The binder covers a patch of a thioredoxin-dependent peroxiredoxin where exposed strands, rich in lysine, tyrosine and methionine, lie beside a loop and the start of a helix. It is a 63-residue minibinder with three helices. All structures and binding changes here come from computation, and none has been observed experimentally.

Target: MRMLETGAQAPDFTLSDQDGNDVSLTALTGAGKTVVVYFYPKADTPGCTTQACSVRDHAEEYAAANAVVLGVSPDPVAKVKKFHAKHDMNFTLLADEDHAVSEQFGVWAEKSMYGKTYMGNLRATFIIAPTGEITHVFPKVSPKTHDDVVLTALGGTALDG

Starting binder: SMSIDELAEELMRLMAAGDDYAKAQRVFNQLVRKLRREGKREKLEEAFRFVDPEGWYFKVDDQ

Predicted starting complex, target first:
Amino acid sequence: MRMLETGAQAPDFTLSDQDGNDVSLTALTGAGKTVVVYFYPKADTPGCTTQACSVRDHAEEYAAANAVVLGVSPDPVAKVKKFHAKHDMNFTLLADEDHAVSEQFGVWAEKSMYGKTYMGNLRATFIIAPTGEITHVFPKVSPKTHDDVVLTALGGTALDG
Amino acid sequence: SMSIDELAEELMRLMAAGDDYAKAQRVFNQLVRKLRREGKREKLEEAFRFVDPEGWYFKVDDQ
Repeated sequence: MRMLETGAQAPDFTLSDQDGNDVSLTALTGAGKTVVVYFYPKADTPGCTTQACSVRDHAEEYAAANAVVLGVSPDPVAKVKKFHAKHDMNFTLLADEDHAVSEQFGVWAEKSMYGKTYMGNLRATFIIAPTGEITHVFPKVSPKTHDDVVLTALGGTALDG
Repeated sequence: SMSIDELAEELMRLMAAGDDYAKAQRVFNQLVRKLRREGKREKLEEAFRFVDPEGWYFKVDDQ
């Protein structure tokens, strides 16, 4: 599956958030929001925790950019809920347990060591305009620099209030 | 004693489950020590290339 590219229309999806509530991409874009969808491999690993806590800590910057951040992993809702509560997250984490949304975005990938394989999410981020268009793709993000890269891209599109 | 392949399989199982970082860390350390003792430099490099993008950031003894 190939990763989606800048200029494509983001596939619509609805996923359960940490509280079991449905979150729809087109509901957010239709409300005029820019949506940052980031995919991560596994809730509550050190790297995924660093990334999510940094998003939490930059909430004011995302709000100033009129952006909503959605973190997507293949974890079940119960695991996402525990992760969200443990770190006092203040933004939405979504459970893509059957990895269907990750497949639509082309981020569900085979990973291998010594010829042994397992499947999982690439650490990729998409910025989606209120039109539904993908305006930026970051196909391989570092947890420590994720917000710098994304907020810079959002600031570059927010030339005037 | 576990072979390199058995340690790799156990590590990948622990990483997929994602519920015991401390045990995953210990298994990774065992894997690294065995790879060093057996002189498997290419496999050692491959192990780090595998785990680091996943965000596990395992610590390694003796740097």

Every swap is made in the binder, on the running best, which at first is the starting design.

Round 1 combines D5N, A17Y and G18Q, and predicted engagement falls. In helix 1, binder N5 lacks the aspartate's salt bridge to target K116, and Y17 loses the backbone hydrogen bond to target K79. In the following loop, binder Q18 leans on target K42 and D19 pairs with target K79, while binder E54 loses its salt bridge to target K111. The cost cannot be pinned on one swap, and all are dropped.

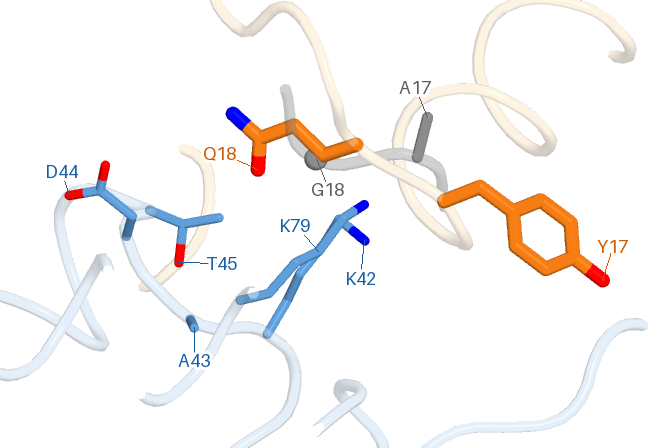
G18Q and A17Y near target K42, T45 and K79, with old side chains in gray, new ones in orange and target residues in blue. Here and below, any dashes link polar atoms that lie close in one sampled model; the description keeps to bonds found in a majority of the models.

Round 2 tries D5E, which lowers predicted affinity. Binder D5 lies against target K116 and forms a salt bridge with it, whereas E5 makes no lasting contact. The charge is unchanged, so the shorter side chain probably places it better. Aspartate stays.

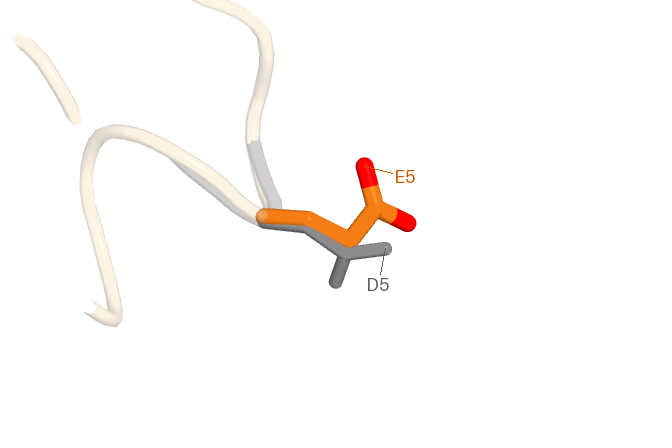
D5E, with the old binder laid onto the new pose and no target residue near enough to draw.

In round 3, P53E, the binder is predicted to bind better. The helix 3 proline only grazes target R123, but glutamate reaches target K140 and forms a salt bridge. Binder A8 and A16 also settle against target K116 and Y118, while binder I4 leaves target Y114. The new charge pair may contribute, as may removing a proline from a helix. This becomes the running best.

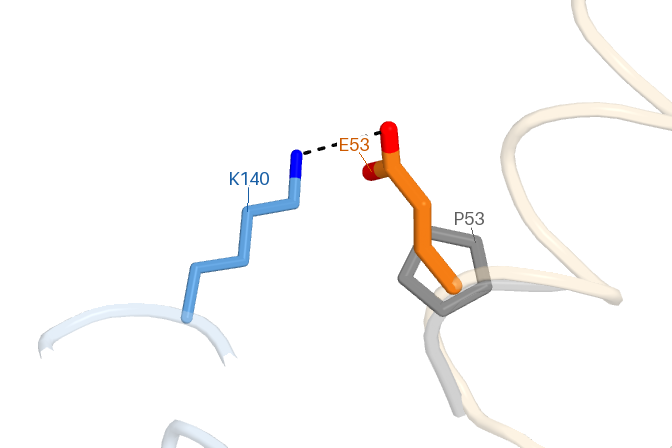
P53E beside target K140.

Round 4's swap, A8L, seems to hurt predicted binding. Binder A8, in helix 1, sits against target Y114 and K116. Leucine trades K116 for target M113, and binder E46 loses both its contact with M113 and its hydrogen bond to the Y114 backbone. The larger side chain probably crowds its neighbors, and alanine stays.

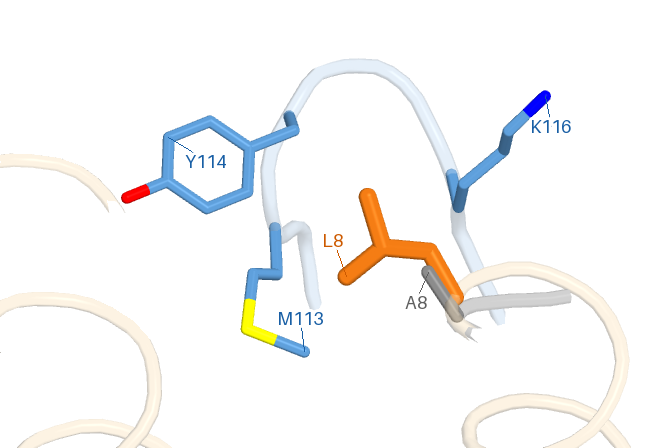
A8L among target M113, Y114 and K116.

With M12Y in round 5, the modelled grip is much worse. Binder M12 extends from helix 1 across target S112, M113, K116, T117 and Y118, while tyrosine keeps only Y118. Binder A8, A16 and F50 lose contacts too. A rigid ring apparently cannot follow this surface as flexible methionine does, and the swap is discarded.

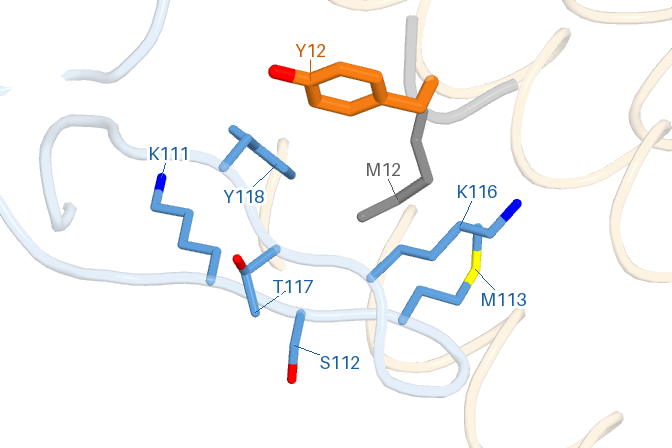
M12Y against target K111 to M113 and K116 to Y118.

Round 6 tests K43L, which strengthens predicted binding. At this helix 3 position, both residues rest on target Y114 and make a backbone hydrogen bond to it, so the contacts do not explain the gain. Leucine may be a better nonpolar partner for the ring, and it removes a positive charge near a lysine-rich surface. The running best now carries P53E and K43L.

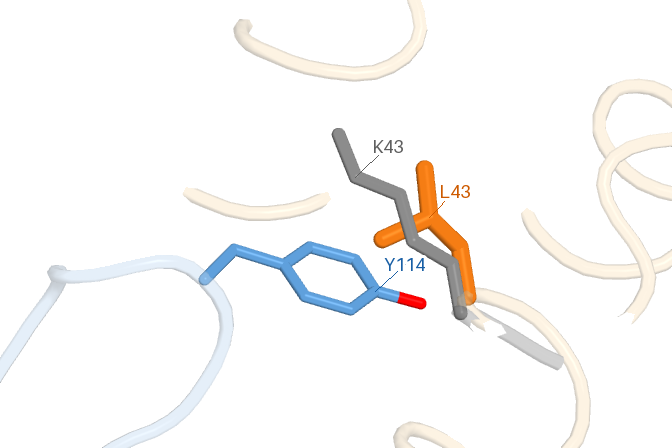
K43L beside target Y114.

Round 7 brings Y57W, and computed engagement is comparable to the running best. In the loop after helix 3, binder Y57 covers target P46 and G47. Tryptophan keeps these and extends to target T50, P143 and K144. The wider footprint brings no clear benefit here, so tyrosine stays.

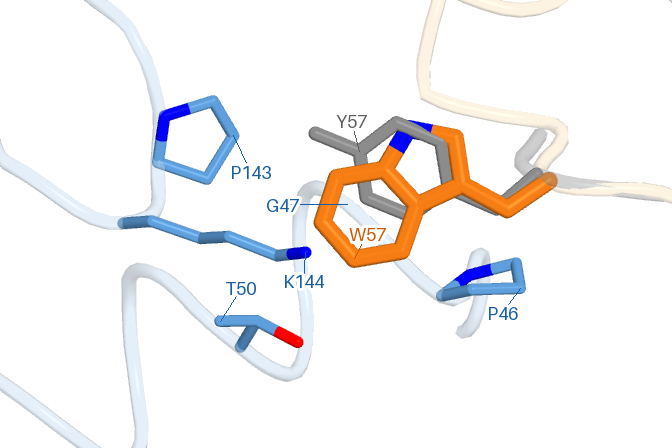
Y57W among target P46, G47, T50, P143 and K144.

In round 8, A16E leaves predicted affinity essentially unaltered. Near the end of helix 1, either residue touches target Y118 and makes a backbone hydrogen bond to target K42. That bond needs no particular side chain, and the added acid finds no salt bridge. The swap is not kept.

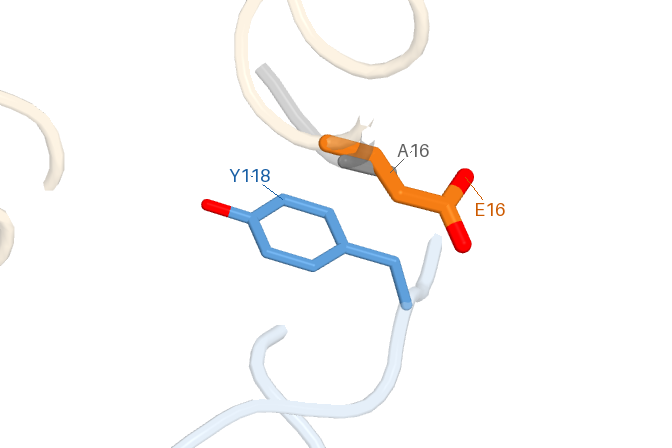
A16E beside target Y118.

Round 9 joins E9D, V51I and E53K, and the binder is expected to bind about as well as before. Binder D9 keeps the contact with target K116 and adds a salt bridge, while position 51 stays off the target. Binder K53 loses the salt bridge to target K140, and binder E54 loses its hydrogen bond to target Y118. Gains and losses may cancel, or the K140 pair may matter less than shedding the proline did. The running best is unchanged.

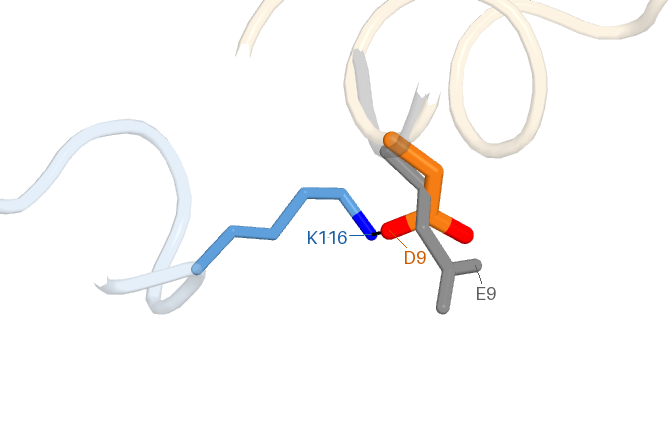
E9D beside target K116.

Round 10's Y21R appears to hurt predicted binding badly. Binder Y21, in helix 2, rests on target P46. Arginine still touches P46 and adds contact with target T45, a salt bridge and backbone hydrogen bond to target D44, and a hydrogen bond to target T49. Meanwhile, binder M15 leaves target Y118 and binder A8 leaves target K116. The new polar bonds may not repay the cost of stripping water from charged groups and losing an aromatic ring against proline. Tyrosine stays.

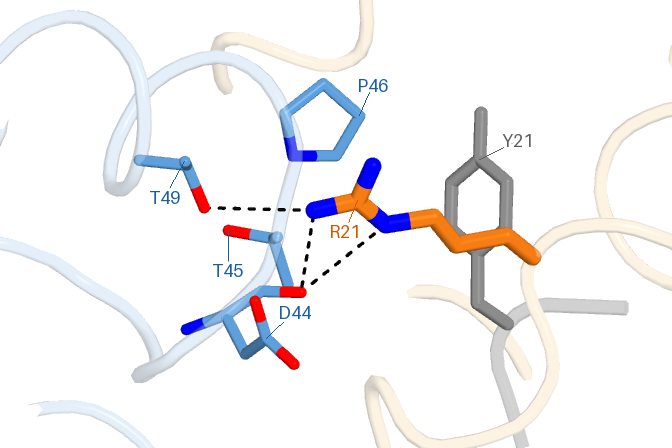
Y21R near target D44, T45, P46 and T49.

With A8M in round 11, the predicted grip is far weaker. Methionine keeps the alanine's contact with target Y114 but loses target K116. That small change hardly accounts for the size of the drop, though together with A8L it suggests that there is little room here. The swap is dropped.

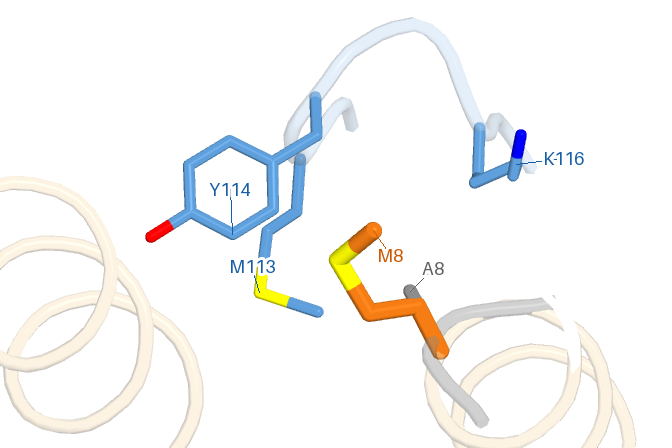
A8M among target M113, Y114 and K116.

Round 12 tries M12I, which weakens modelled binding. Isoleucine retains target M113 and Y118 but misses S112, K116 and T117, and binder E46 slips off target M113. Being nonpolar seems insufficient, since this shorter, branched side chain lacks methionine's reach. Methionine stays.

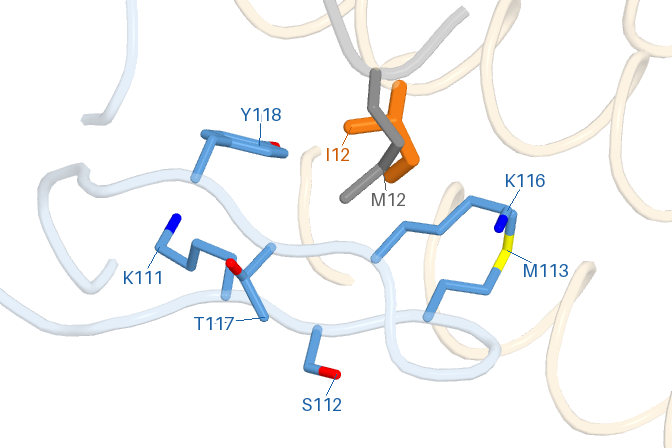
M12I against target K111 to M113 and K116 to Y118.

Round 13 tests M12D, and predicted engagement is sharply reduced. The variant cannot be placed reliably on the target, so its contacts are unknown. A short, charged side chain is plausibly a poor substitute where methionine lay against target M113 and Y118. It is not kept.

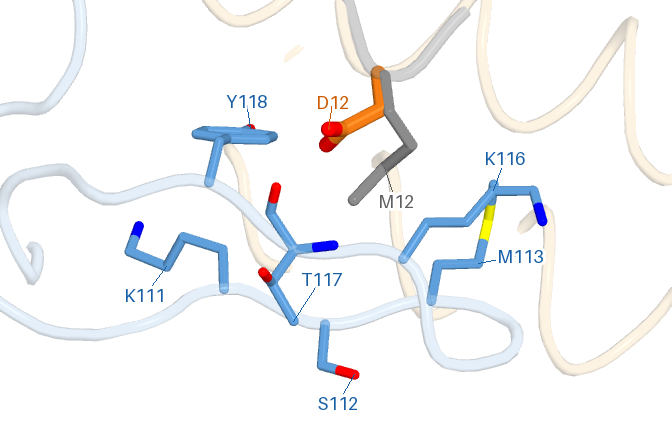
M12D, laid onto the earlier design's pose, near target K111 to M113 and K116 to Y118.

In round 14, M12A greatly decreases predicted affinity. Again, no dependable binding arrangement emerges. Alanine adds neither charge nor bulk, so the result suggests that the interface relies on the surface methionine fills. The running best keeps binder M12.

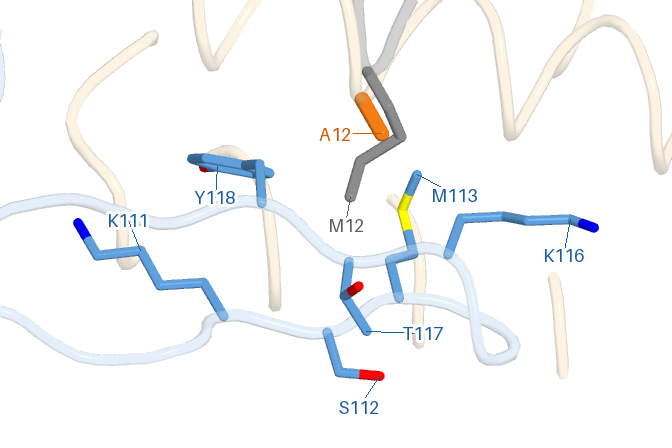
M12A near target K111 to M113 and K116 to Y118.

Round 15 combines A16E, L35A and Y57W, and the binder ends up with better predicted binding. Binder E16 keeps the alanine's contacts, and W57 again extends to target T50, P143 and K144. In helix 2, binder L35 only brushes target Y114, and A35 has no steady contact. Around that tyrosine, binder I4 returns, E46 no longer rests against it, and L43 loses its backbone hydrogen bond. A16E and Y57W each made little difference alone, which points to L35A or to the combination, but L35A is never tested separately. All three enter the running best.

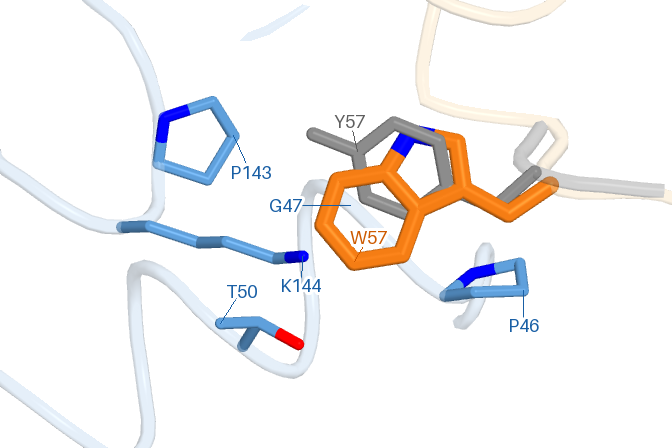
Y57W, one of this round's swaps, among target P46, G47, T50, P143 and K144.

Round 16's L43S looks very harmful to predicted binding. Serine still touches target Y114 and restores the backbone hydrogen bond, and binder E46 and E54 regain interactions with target Y114 and Y118. The contacts therefore do not explain the loss. A small polar side chain probably covers the ring poorly and supports the helix less well. Leucine stays.

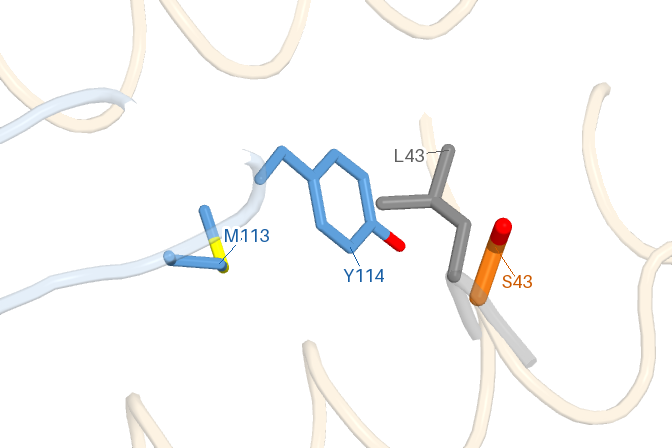
L43S beside target M113 and Y114.

With L43V, A47R and E53D in round 17, the computed grip is much worse, and the binder's placement is uncertain. All lie in helix 3. Valine shortens the side chain facing target Y114, arginine adds bulk and charge where alanine skimmed target M113, and aspartate shortens the acid that reached target K140. Any of these could be responsible, and none is kept.

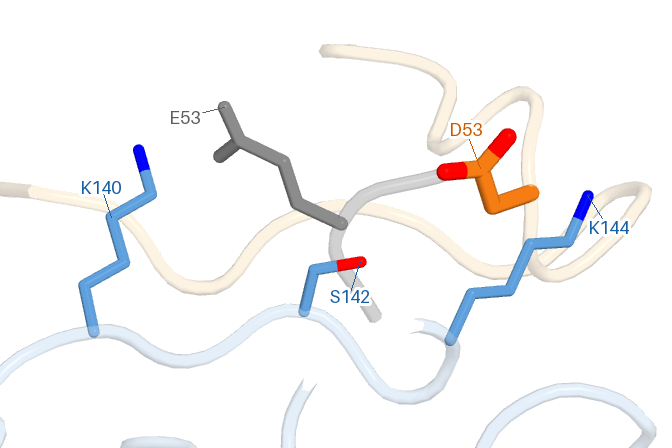
E53D, laid onto the earlier design's pose, near target K140, S142 and K144.

Round 18 tries L43F, which weakens predicted binding. Phenylalanine touches target M113 as well as Y114, but binder A8 loses its contact with Y114. The larger ring may displace the tyrosine from helix 1. Considering lysine and serine too, this position seems to prefer a medium-sized nonpolar side chain, and leucine stays.

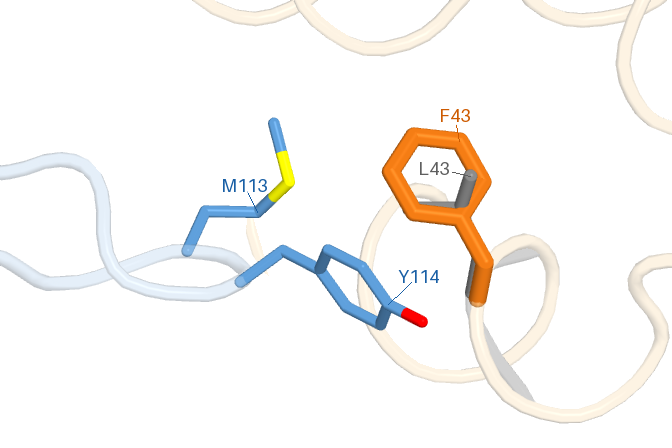
L43F beside target M113 and Y114.

Round 19 joins L11H, G18V and L43Q, and predicted engagement falls far below the running best. No trustworthy complex is obtained. Binder L11 lay at the edge of target M113, G18 made a backbone hydrogen bond to target K79, and L43 rested on target Y114. Making the leucines polar could weaken packing, and valine could strain a loop suited to glycine, but these effects cannot be separated. All are dropped.

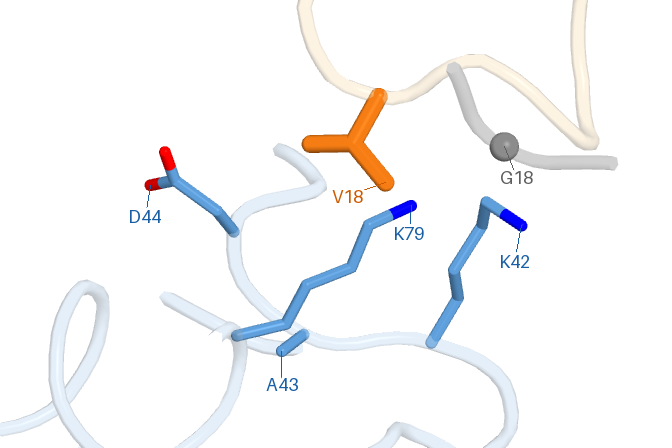
G18V near target K42, A43, D44 and K79.

The best design overall comes from round 15 and carries A16E, L35A, K43L, P53E and Y57W. It is predicted to bind far better than the start, with a confidently modelled interface.

Final binder: SMSIDELAEELMRLMEAGDDYAKAQRVFNQLVRKARREGKRELLEEAFRFVDEEGWWFKVDDQ

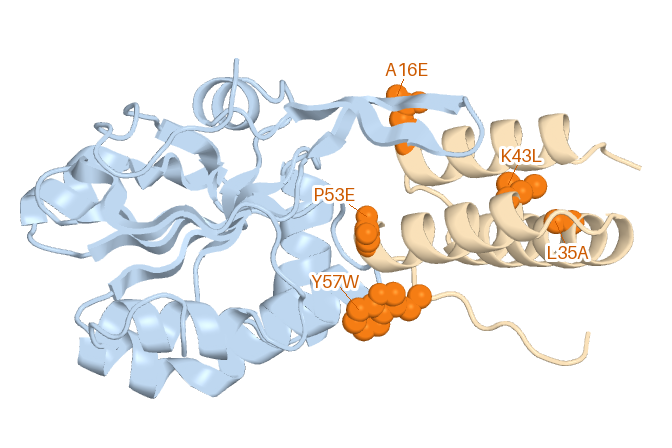
The final complex, with the target in pale blue, the binder in pale orange and side chains that differ from the start as orange spheres.

The predictions favor a closely fitted nonpolar surface over target K111 to Y118. On the binder, that means long, flexible methionine at 12, small alanine at 8 and leucine at 43 against target Y114. Binder F50 also covers this stretch, though it is never varied. Across the site, aromatic residues suit target P46: tyrosine at binder position 21, and tyrosine or tryptophan at 57.

Around this core, the models favor acids facing the target's lysines. Binder D5 pairs with target K116, where glutamate does less well. Binder E53 pairs with target K140, though that bridge may be dispensable, and the unvaried E54 pairs with target K111.

The predictions argue against bulk at binder position 8, short, branched, charged or aromatic replacements at 12, arginine at 21, and serine or phenylalanine at 43. Extra contacts alone are a poor guide on this target, since they can accompany unchanged or much weaker predicted binding.